User: The target is a DUF86 domain-containing protein from Bacteroidota.

Target sequence: MADDIKKFLQDILTCVVSIDIHLQNKRDYNLYTSNITIQRTVERELEIIGEAMNRVLLLKPDIEISFARIIVDLRNKVIHAYDAVNNDSIWKIIIKDIPILKAEVEALLKK

Starting antibody Fv, numbered sequentially along each chain: VH: QVQLQQSGAELSKPGASVKMSCKASGYTFTSYTMHWIKQRPGQGLEWIGYISAYYNYIEYNQNFKDKATLTADKSSSTAYMELSSLTSEDSAVYYCARARRYGDYWGQGTTLTVSS VL: DIQLTQSPSSLAVSAGDNVTMSCKSSQSLLHELTGENLLAWYQQKPGQSPKLLIYWASTRHSGVPDRFTGSGSGTDFTLTISRVQVEDLAIYYCHQDLLRDTFGGGTKLEIK

A model of the two together, with the target as the first chain:
């Protein structure tokens, strides 16, 4: 029951840590907006988070993760972006949403 | 129960500095941003900035970047705002608010009076 | 920065009336990645801190009576209060979090 869900939840945490690494353990908006390689890499990590969340929702649709559907939809928008994704939108997700996601996933894994 | 307890009223002189606090309880302090909002008597709400203790990241309203300094202490779950070079225009109630994308819990406010 | 313009600046109504107030944004508040309109409404009663009523344009915060309804999208948003009660005497502010946070100038509601 929990093993597949735990794996996907751990994958989410791994991606959150990876975002910190790609941002050089900094929260520097100018660094992010001036470096296309960092932007594309962060977008890829968010895509993986969305896929892992989708897998969790398929197995446990009532899981206690705020905005779980929105996180899955983010993956779809990143994958299918015709134009460059808006950097301000991604940055706000990193600053405001990712810490809450991490805390909720950590709480679920420590049960 | 989420609670934000702000420090008491301040009376200061022009040119001085003041540091006020906002102690958080009832939630994981680092998961939410902490916003600071100014309200002068009879006036509306003016956003000062926010701090993320998770990232040690601060964003200021440009009008306050030379006036306000935001800090946070994770070990005490307390956010701080320091106002420098006080003038009578800084006399106001100052609120802290916990936010995700909206301020769902607010402190009771700290009244600052800058007297001549 | 995004400007939020609230109207009217004040109004007075009788208890039991329905009221509508407007918040207009200088640019769309639709978040392209999440699909949510990042507009919130706050109530500030005399001598109190602001309290959240509505977030994401139309989602009622926990404990808020259902007579408070948020609507609108893009640049035009409305707060409706049905069957206004004496305790609804307050100033109502809209707020956006799409870019750097800004507040509207407020709408003062008085009860006759």
């Amino acid at each position: 029951m929990a093993d597949d869900i735990k794996k996907f939840l751990q994958d989410i945490l791994t991606c959150v840590v990876s975002i910190d690494i790609h941002l050089q353990n900094k929260r520097d908006y100018n660094l992010y907006t001036s470096n296309i390689t960092i932007q594309r890499t962060v977008e890829r990590e968010l895509e993986i988070i969305g896929e892992a969340m989708n897998r969790v929702l398929l197995l446990k649709p009532d899981i206690e993760i705020s905005f779980a559907r929105i996180i899955v939809d983010l993956r779809n928008k990143v994958i299918h972006a015709y134009d460059a994704v808006n950097n301000d939108s991604i940055w706000k997700i990193i600053i405001k949403d990712i810490p809450i996601l991490k805390a909720e996933v950590e709480a679920l894994l420590k049960k | 129960q989420v609670q934000l307890q702000q420090s008491g009223a301040e009376l200061s002189k022009p040119g001085a500095s003041v540091k006020m606090s906002c102690k958080a309880s009832g939630y994981t302090f680092t998961s939410y941003t902490m916003h600071w909002i100014k309200q002068r008597p009879g006036q509306g709400l003016e956003w000062i900035g926010y701090i993320s203790a998770y990232y040690n990241y601060i964003e200021y309203n440009q009008n306050f970047k030379d006036k306000a300094t935001l800090t946070a202490d994770k070990s005490s779950s307390t956010a701080y705002m320091e106002l420098s070079s006080l003038t009578s225009e800084d006399s106001a109630v100052y609120y802290c608010a916990r936010a995700r994308r909206y301020g769902d819990y607010w402190g009771q406010g700290t009244t600052l009076t800058v007297s001549s | 920065d995004i400007q939020l313009t609230q109207s009217p600046s004040s109004l007075a109504v009788s208890a039991g009336d329905n009221v509508t107030m407007s918040c207009k944004s200088s640019q769309s508040l639709l978040h392209e990645l999440t699909g949510e309109n990042l507009l919130a409404w706050y109530q500030q009663k005399p001598g109190q801190s602001p309290k959240l009523l509505i977030y994401w344009a139309s989602t009622r915060h926990s404990g808020v009576p259902d007579r408070f309804t948020g609507s609108g999208s893009g640049t035009d948003f409305t707060l409706t209060i049905s069957r206004v009660q004496v305790e609804d005497l307050a100033i109502y502010y809209c707020h956006q979090d799409l870019l750097r946070d800004t507040f509207g100038g407020g709408t003062k509601l008085e009860i006759k």

Advisor: All structures and binding changes here are computational predictions, not laboratory measurements.

User: What does heavy-chain Y55D, in CDR-H2, do?

Advisor: Predicted binding is much weaker than for the starting design, our reference. The tyrosine lies against target Arg27, Ile94, Ile95 and Pro99, hydrogen-bonding to Arg27 and the Ile94 backbone. The variant cannot be placed reliably, but a short, charged aspartate probably suits this largely hydrophobic patch poorly.

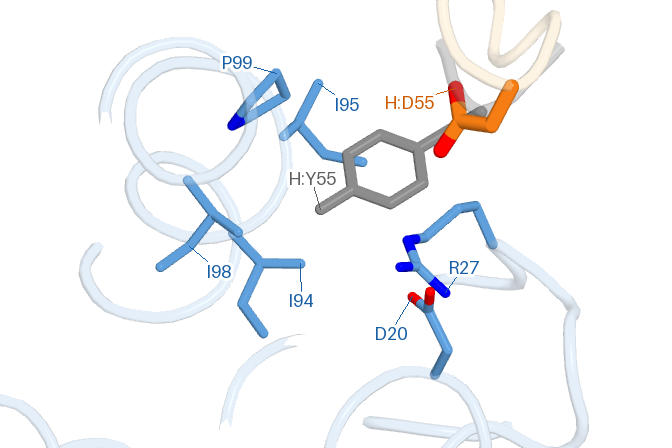
Heavy-chain Y55D overlaid on the reference pose, with the old side chain gray, the new one orange, and target residues including Arg27, Ile95 and Pro99 blue. The close-ups each come from a single predicted structure, whose polar contacts are dashed; the text goes by what most predictions agree on, which may be fewer bonds.

User: And heavy-chain Y57K with light-chain E32G, in CDR-L1?

Advisor: This variant comes out behind in the prediction. Lysine still touches target Trp91 and Ile95 but loses the tyrosine's Arg27 contact and hydrogen bond to Trp91. Glycine loses a backbone hydrogen bond to target Lys77. Either mutation could be responsible.

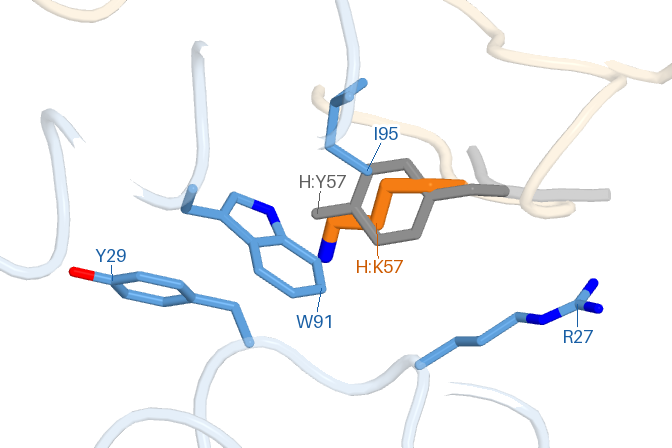
Heavy-chain Y57K with target Arg27, Trp91 and Ile95.

User: What about heavy-chain Y55V and Y57R with light-chain L33F?

Advisor: Predicted affinity decreases sharply. Two rings that cover target Arg27 and Ile95 disappear, as does a leucine nestled among target Leu74, Val85, Ile90 and Ile93. Disturbing both hydrophobic patches may explain it, though the new contacts are uncertain.

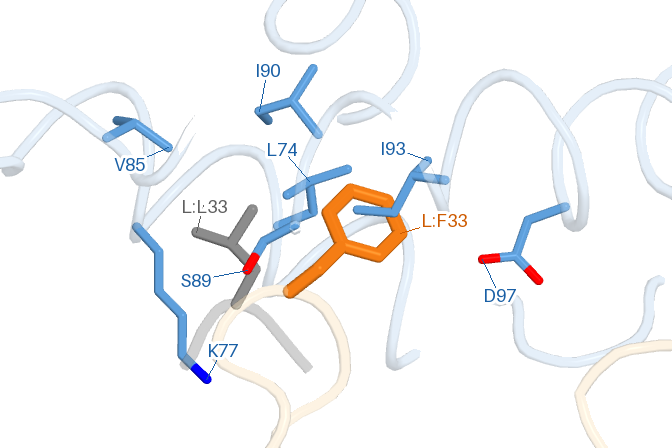
Light-chain L33F overlaid on the reference pose, near target Leu74, Val85 and Ile90.

User: How do heavy-chain T33W, in CDR-H1, and Y54L fare?

Advisor: They make a poorer predicted binder. Tryptophan adds packing and a hydrogen bond at target Ile95, but leucine gives up the tyrosine's contacts with target Pro99 and Lys102. Heavy-chain Tyr50 and Tyr55 also lose Ile95, suggesting that the bulky tryptophan displaces its neighbours.

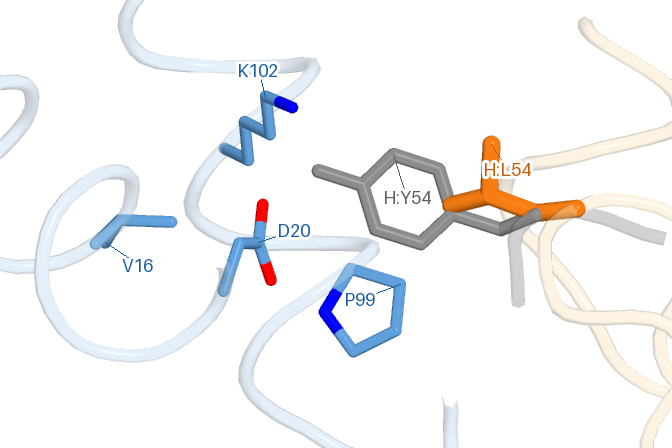
Heavy-chain Y54L with target Pro99 and Lys102.

User: And heavy-chain S31Y and Y50V with light-chain E32Q?

Advisor: Predicted binding is weaker. In the reference, heavy-chain Ser31 touches target Ile100, while heavy-chain Tyr50 rests on target Ile95 and Lys96. Valine may be too short to replace that ring, but there is no dependable pose to check.

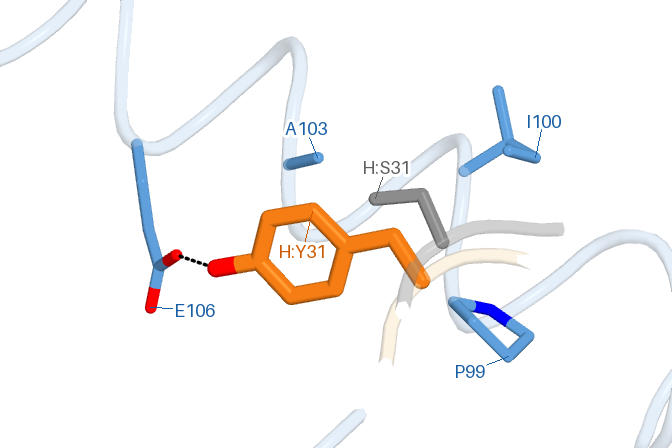
Heavy-chain S31Y with target Pro99, Ile100 and Ala103.

User: What happens with heavy-chain R100M, in CDR-H3, and light-chain E36W?

Advisor: Predicted affinity decreases. The original arginine lies against target Phe67 and Ile100, whereas the glutamate only grazes target Ile70. The variant's placement is uncertain, so contacts do not explain the decline.

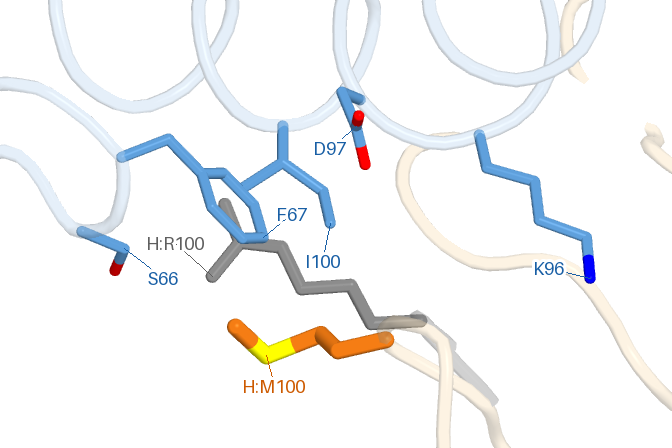
Heavy-chain R100M with target Phe67, Asp97 and Ile100.

User: What about heavy-chain T33P with light-chain T34V and L98P?

Advisor: The variant comes out far behind in the prediction. Light-chain Thr34 originally contacts target Ile70, while the other two residues hardly reach the target. No reliable pose emerges, but proline restricts the backbone and might distort CDR-H1 or CDR-L3.

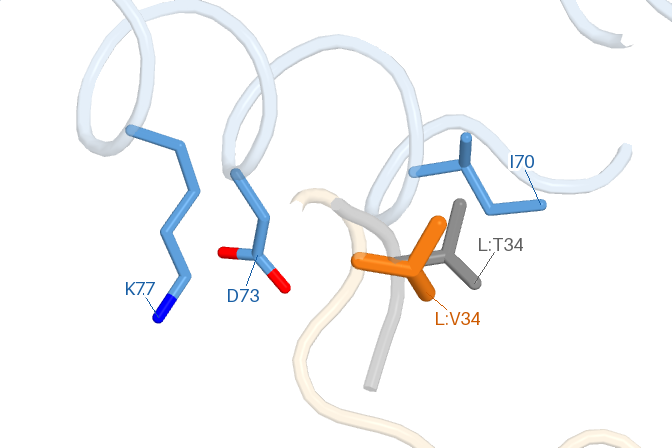
Light-chain T34V with target Ile70, Asp73 and Lys77.

User: And heavy-chain S31E and Y57R with light-chain L33Y?

Advisor: This is a much poorer predicted binder. Arginine replaces a ring beside target Arg27, possibly causing repulsion, and tyrosine may fit poorly into the leucine's niche by target Leu74 and Ile90. Without a trustworthy pose, both explanations are tentative.

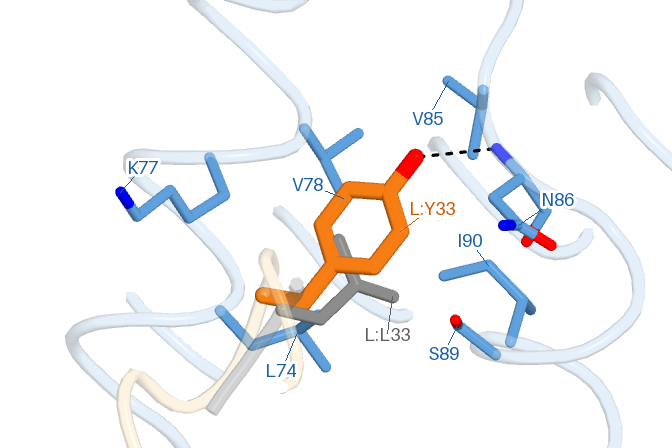
Light-chain L33Y with target Leu74, Val85 and Ile90.

User: What if light-chain L33Y comes with light-chain E32T and heavy-chain S52R?

Advisor: Predicted binding is weaker than the reference's. Arginine gains hydrogen bonds to the backbone of target Ile95 and Lys96. However, both light-chain positions lose their backbone hydrogen bonds to target Lys77, and tyrosine leaves target Val85 and Ile93 for Val78 and Asn86. The losses seem to outweigh the additions.

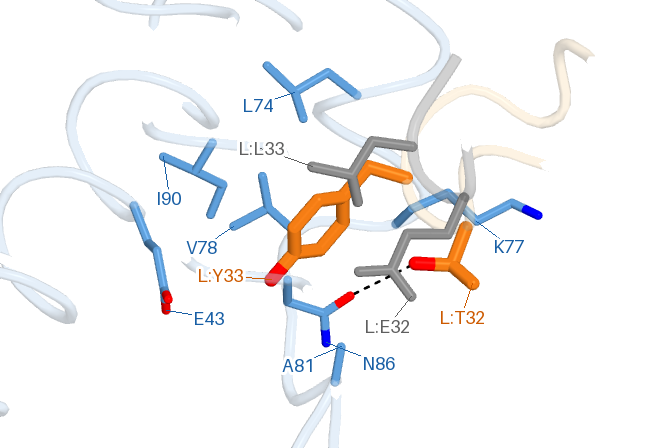
Light-chain L33Y and E32T with target Leu74, Lys77, Val78 and Asn86.

User: How about heavy-chain Y32F and Y54S with light-chain L33I?

Advisor: Predicted affinity is about the same. Phenylalanine preserves the contact with target Ile100, serine loses target Lys102, and isoleucine keeps a smaller footprint on target Leu74 and Lys77. Neither the heavy-chain Tyr32 hydroxyl nor the heavy-chain Tyr54 ring appears essential.

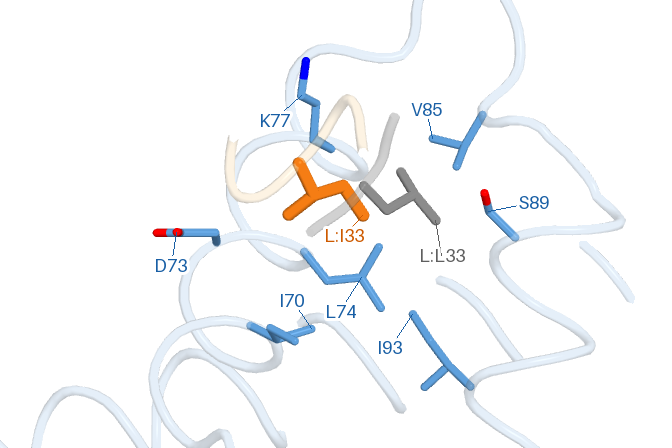
Light-chain L33I with target Leu74 and Lys77.

User: What does heavy-chain S31D do alone?

Advisor: It leaves predicted binding essentially unchanged. Serine rests against target Ile100, whereas aspartate only brushes Pro99, Ile100 and Ala103, suggesting that the serine contact contributes little.

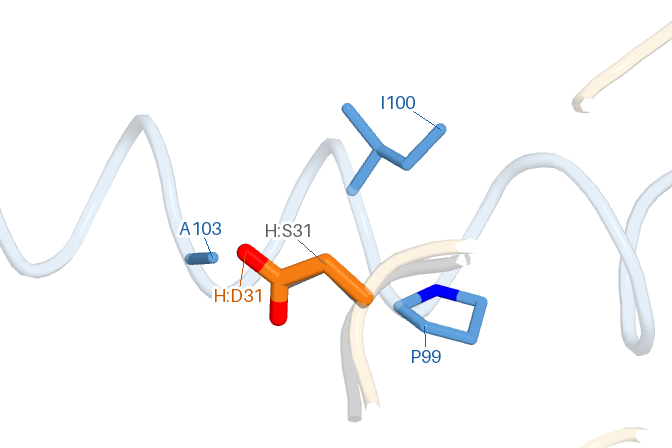
Heavy-chain S31D with target Pro99, Ile100 and Ala103.

User: And heavy-chain S31G?

Advisor: It comes out level in the prediction. Glycine replaces the packing on target Ile100 with a hydrogen bond between backbones, while heavy-chain Tyr54 loses its hydrogen bond to target Lys102. The position seems to tolerate various small residues.

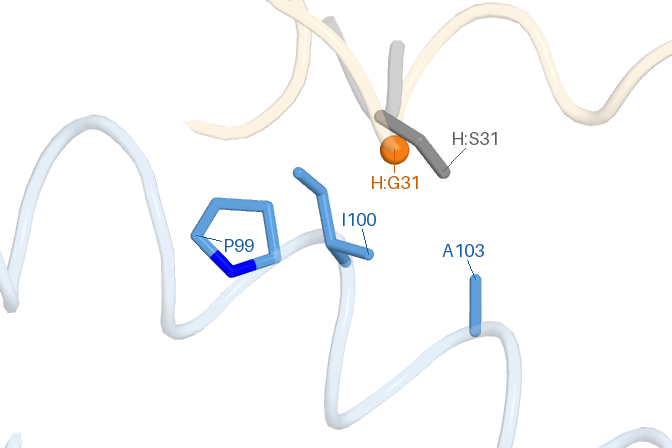
Heavy-chain S31G with target Pro99, Ile100 and Ala103.

User: What about light-chain E32D?

Advisor: Predicted affinity increases greatly, and this variant becomes the reference. Glutamate uses its backbone to hydrogen-bond to target Lys77, whereas aspartate hydrogen-bonds to target Ser89. The charge is unchanged, so the gain probably reflects geometry, with the shorter side chain better placed for that serine.

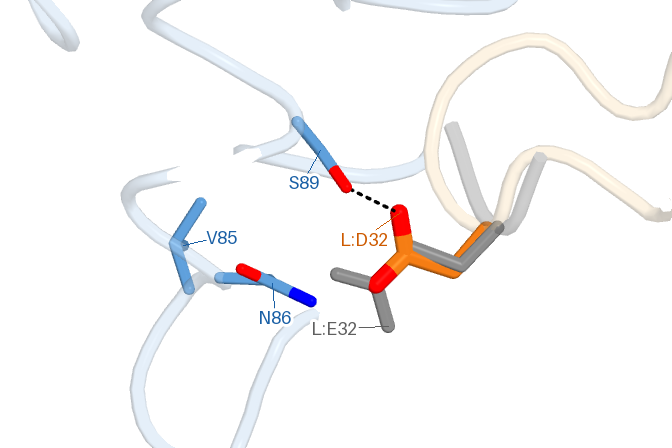
Light-chain E32D with target Val85, Asn86 and Ser89.

User: On that reference, what do heavy-chain Y55R and Y102V with light-chain L33K do?

Advisor: They make predicted binding much weaker. Arginine forms a salt bridge with target Asp20, but abandons Ile94, Ile95 and Pro99 and approaches the like-charged Arg27 and Lys102. Lysine hydrogen-bonds to target Asn86, keeping only Ile90 from the leucine's packing. Heavy-chain position 102 has little contact either way, so lost hydrophobic packing at the other two sites and repulsion are the likelier causes.

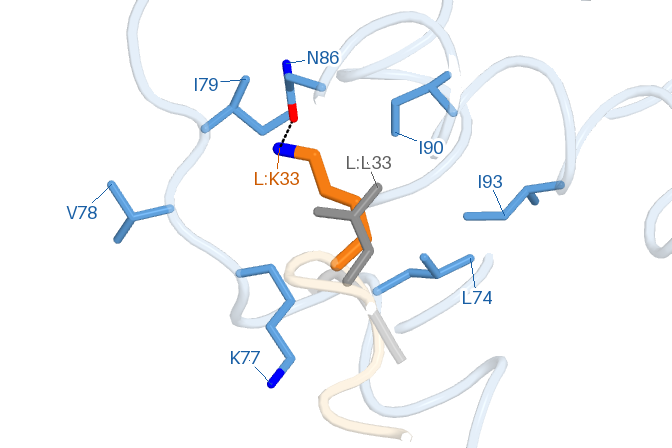
Light-chain L33K with target Leu74, Asn86 and Ile90.

User: And heavy-chain S52Q and R100Y with light-chain W56N, in CDR-L2?

Advisor: This is a better predicted binder, and all three mutations join the reference. Glutamine reaches target Ile95 and Pro99, where serine only skims Ile95. Tyrosine keeps the arginine's contact with target Ile100 and exchanges Phe67 for Asp97. Asparagine loses the tryptophan's contacts with target Phe67 and Ile70. The new packing may compensate, but no mutation can be credited alone.

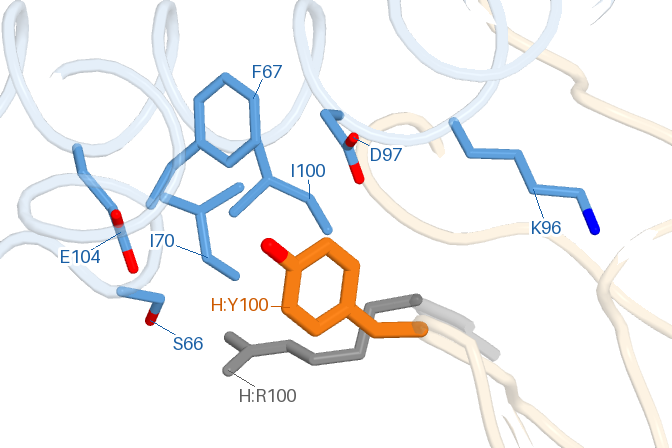
Heavy-chain R100Y with target Phe67, Asp97 and Ile100.

User: How does heavy-chain Y50H fare?

Advisor: Predicted affinity decreases. Tyrosine covers target Ile95 and Lys96, while histidine scarcely reaches Lys96. The smaller, more polar ring probably cannot fill that space, consistent with the earlier variant carrying valine here.

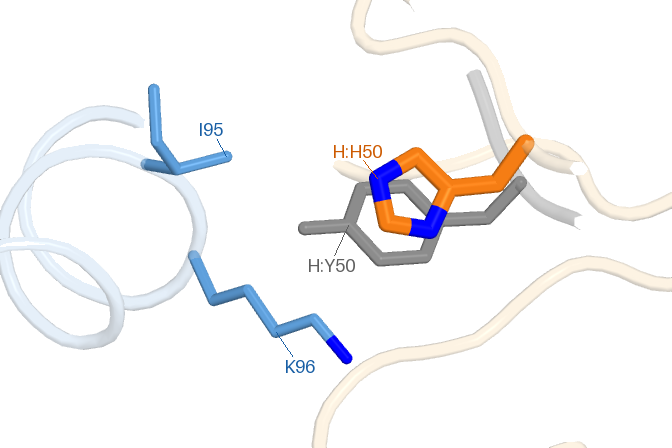
Heavy-chain Y50H with target Ile95 and Lys96.

User: What about heavy-chain Y100V?

Advisor: Predicted binding holds steady, and the reference keeps tyrosine. Valine touches target Phe67 and Lys96 instead of Asp97 and Ile100, so an aromatic ring appears optional here.

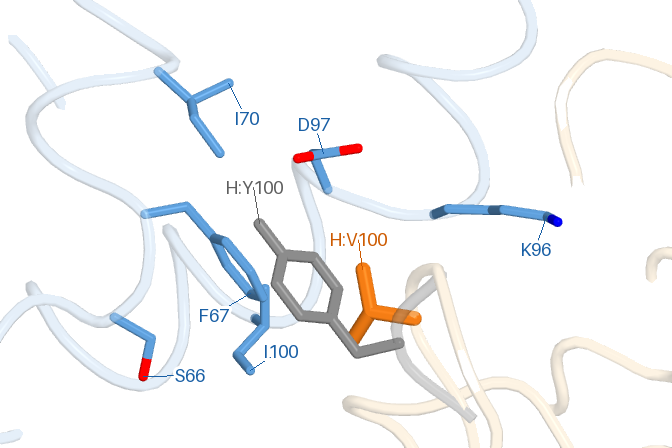
Heavy-chain Y100V with target Phe67, Lys96, Asp97 and Ile100.

User: And heavy-chain S31A with Y102W?

Advisor: The pair comes out ahead in the prediction and is carried forward. Alanine touches target Ile100 as serine does, and neither ring at heavy-chain position 102 makes a stable target contact. Light-chain Leu38 and Leu99 gain contacts with target Lys92 and Asp88, respectively. The effect may be indirect, since the mutated residues' own contacts do not explain it.

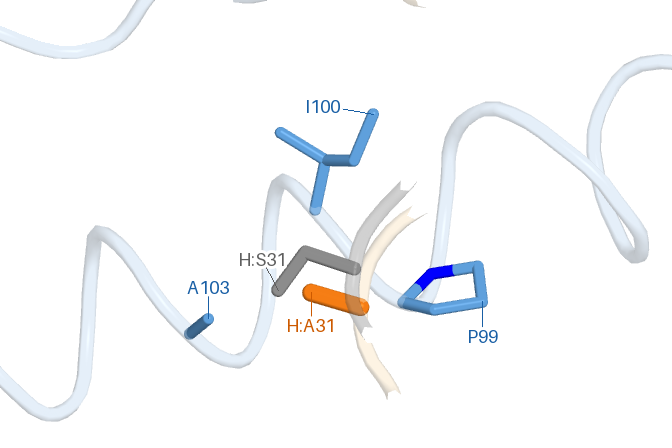
Heavy-chain S31A with target Pro99, Ile100 and Ala103.

User: Which design is best overall?

Advisor: That last variant, whose predicted binding is much stronger than the starting design's, with a confidently modelled interface. It carries heavy-chain S31A, S52Q, R100Y and Y102W, plus light-chain E32D and W56N.

Final sequence: VH: QVQLQQSGAELSKPGASVKMSCKASGYTFTAYTMHWIKQRPGQGLEWIGYIQAYYNYIEYNQNFKDKATLTADKSSSTAYMELSSLTSEDSAVYYCARAYRWGDYWGQGTTLTVSS VL: DIQLTQSPSSLAVSAGDNVTMSCKSSQSLLHDLTGENLLAWYQQKPGQSPKLLIYNASTRHSGVPDRFTGSGSGTDFTLTISRVQVEDLAIYYCHQDLLRDTFGGGTKLEIK

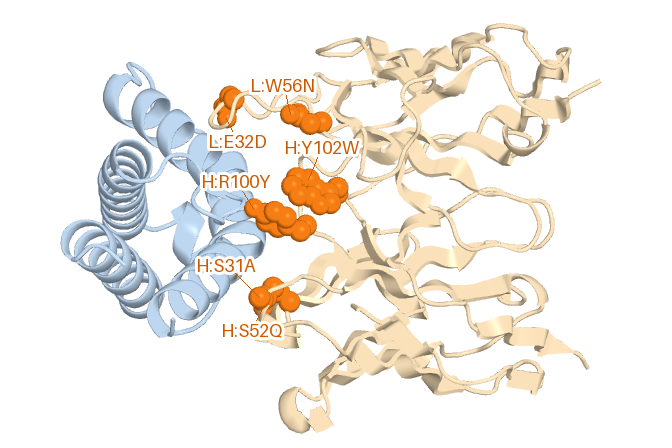
The final complex, with the target pale blue, the binder pale orange and side chains that differ from the start as orange spheres.

User: What does this target want from a binder?

Advisor: The predictions favor covering two hydrophobic patches. Tyrosines at heavy-chain positions 50, 55 and 57 surround target Ile95, joined by heavy-chain Gln52. An aliphatic residue at light-chain position 33 suits the patch around target Leu74.

Among polar contacts, the clearest preference is aspartate at light-chain position 32, facing target Ser89. The final model also pairs light-chain Asp97 and Asp101 with target Lys96, and heavy-chain Arg101 with target Asp97, although no variant tests those binder residues. Heavy-chain position 31 accepts small residues, and heavy-chain position 100 takes tyrosine or valine.

The predictions argue against charge at heavy-chain position 55 and smaller side chains at heavy-chain position 50. Less certainly, because these mutations come only in combinations, they disfavor positive charge at heavy-chain position 57, aromatic residues or lysine at light-chain position 33, and prolines at heavy-chain position 33 and light-chain position 98.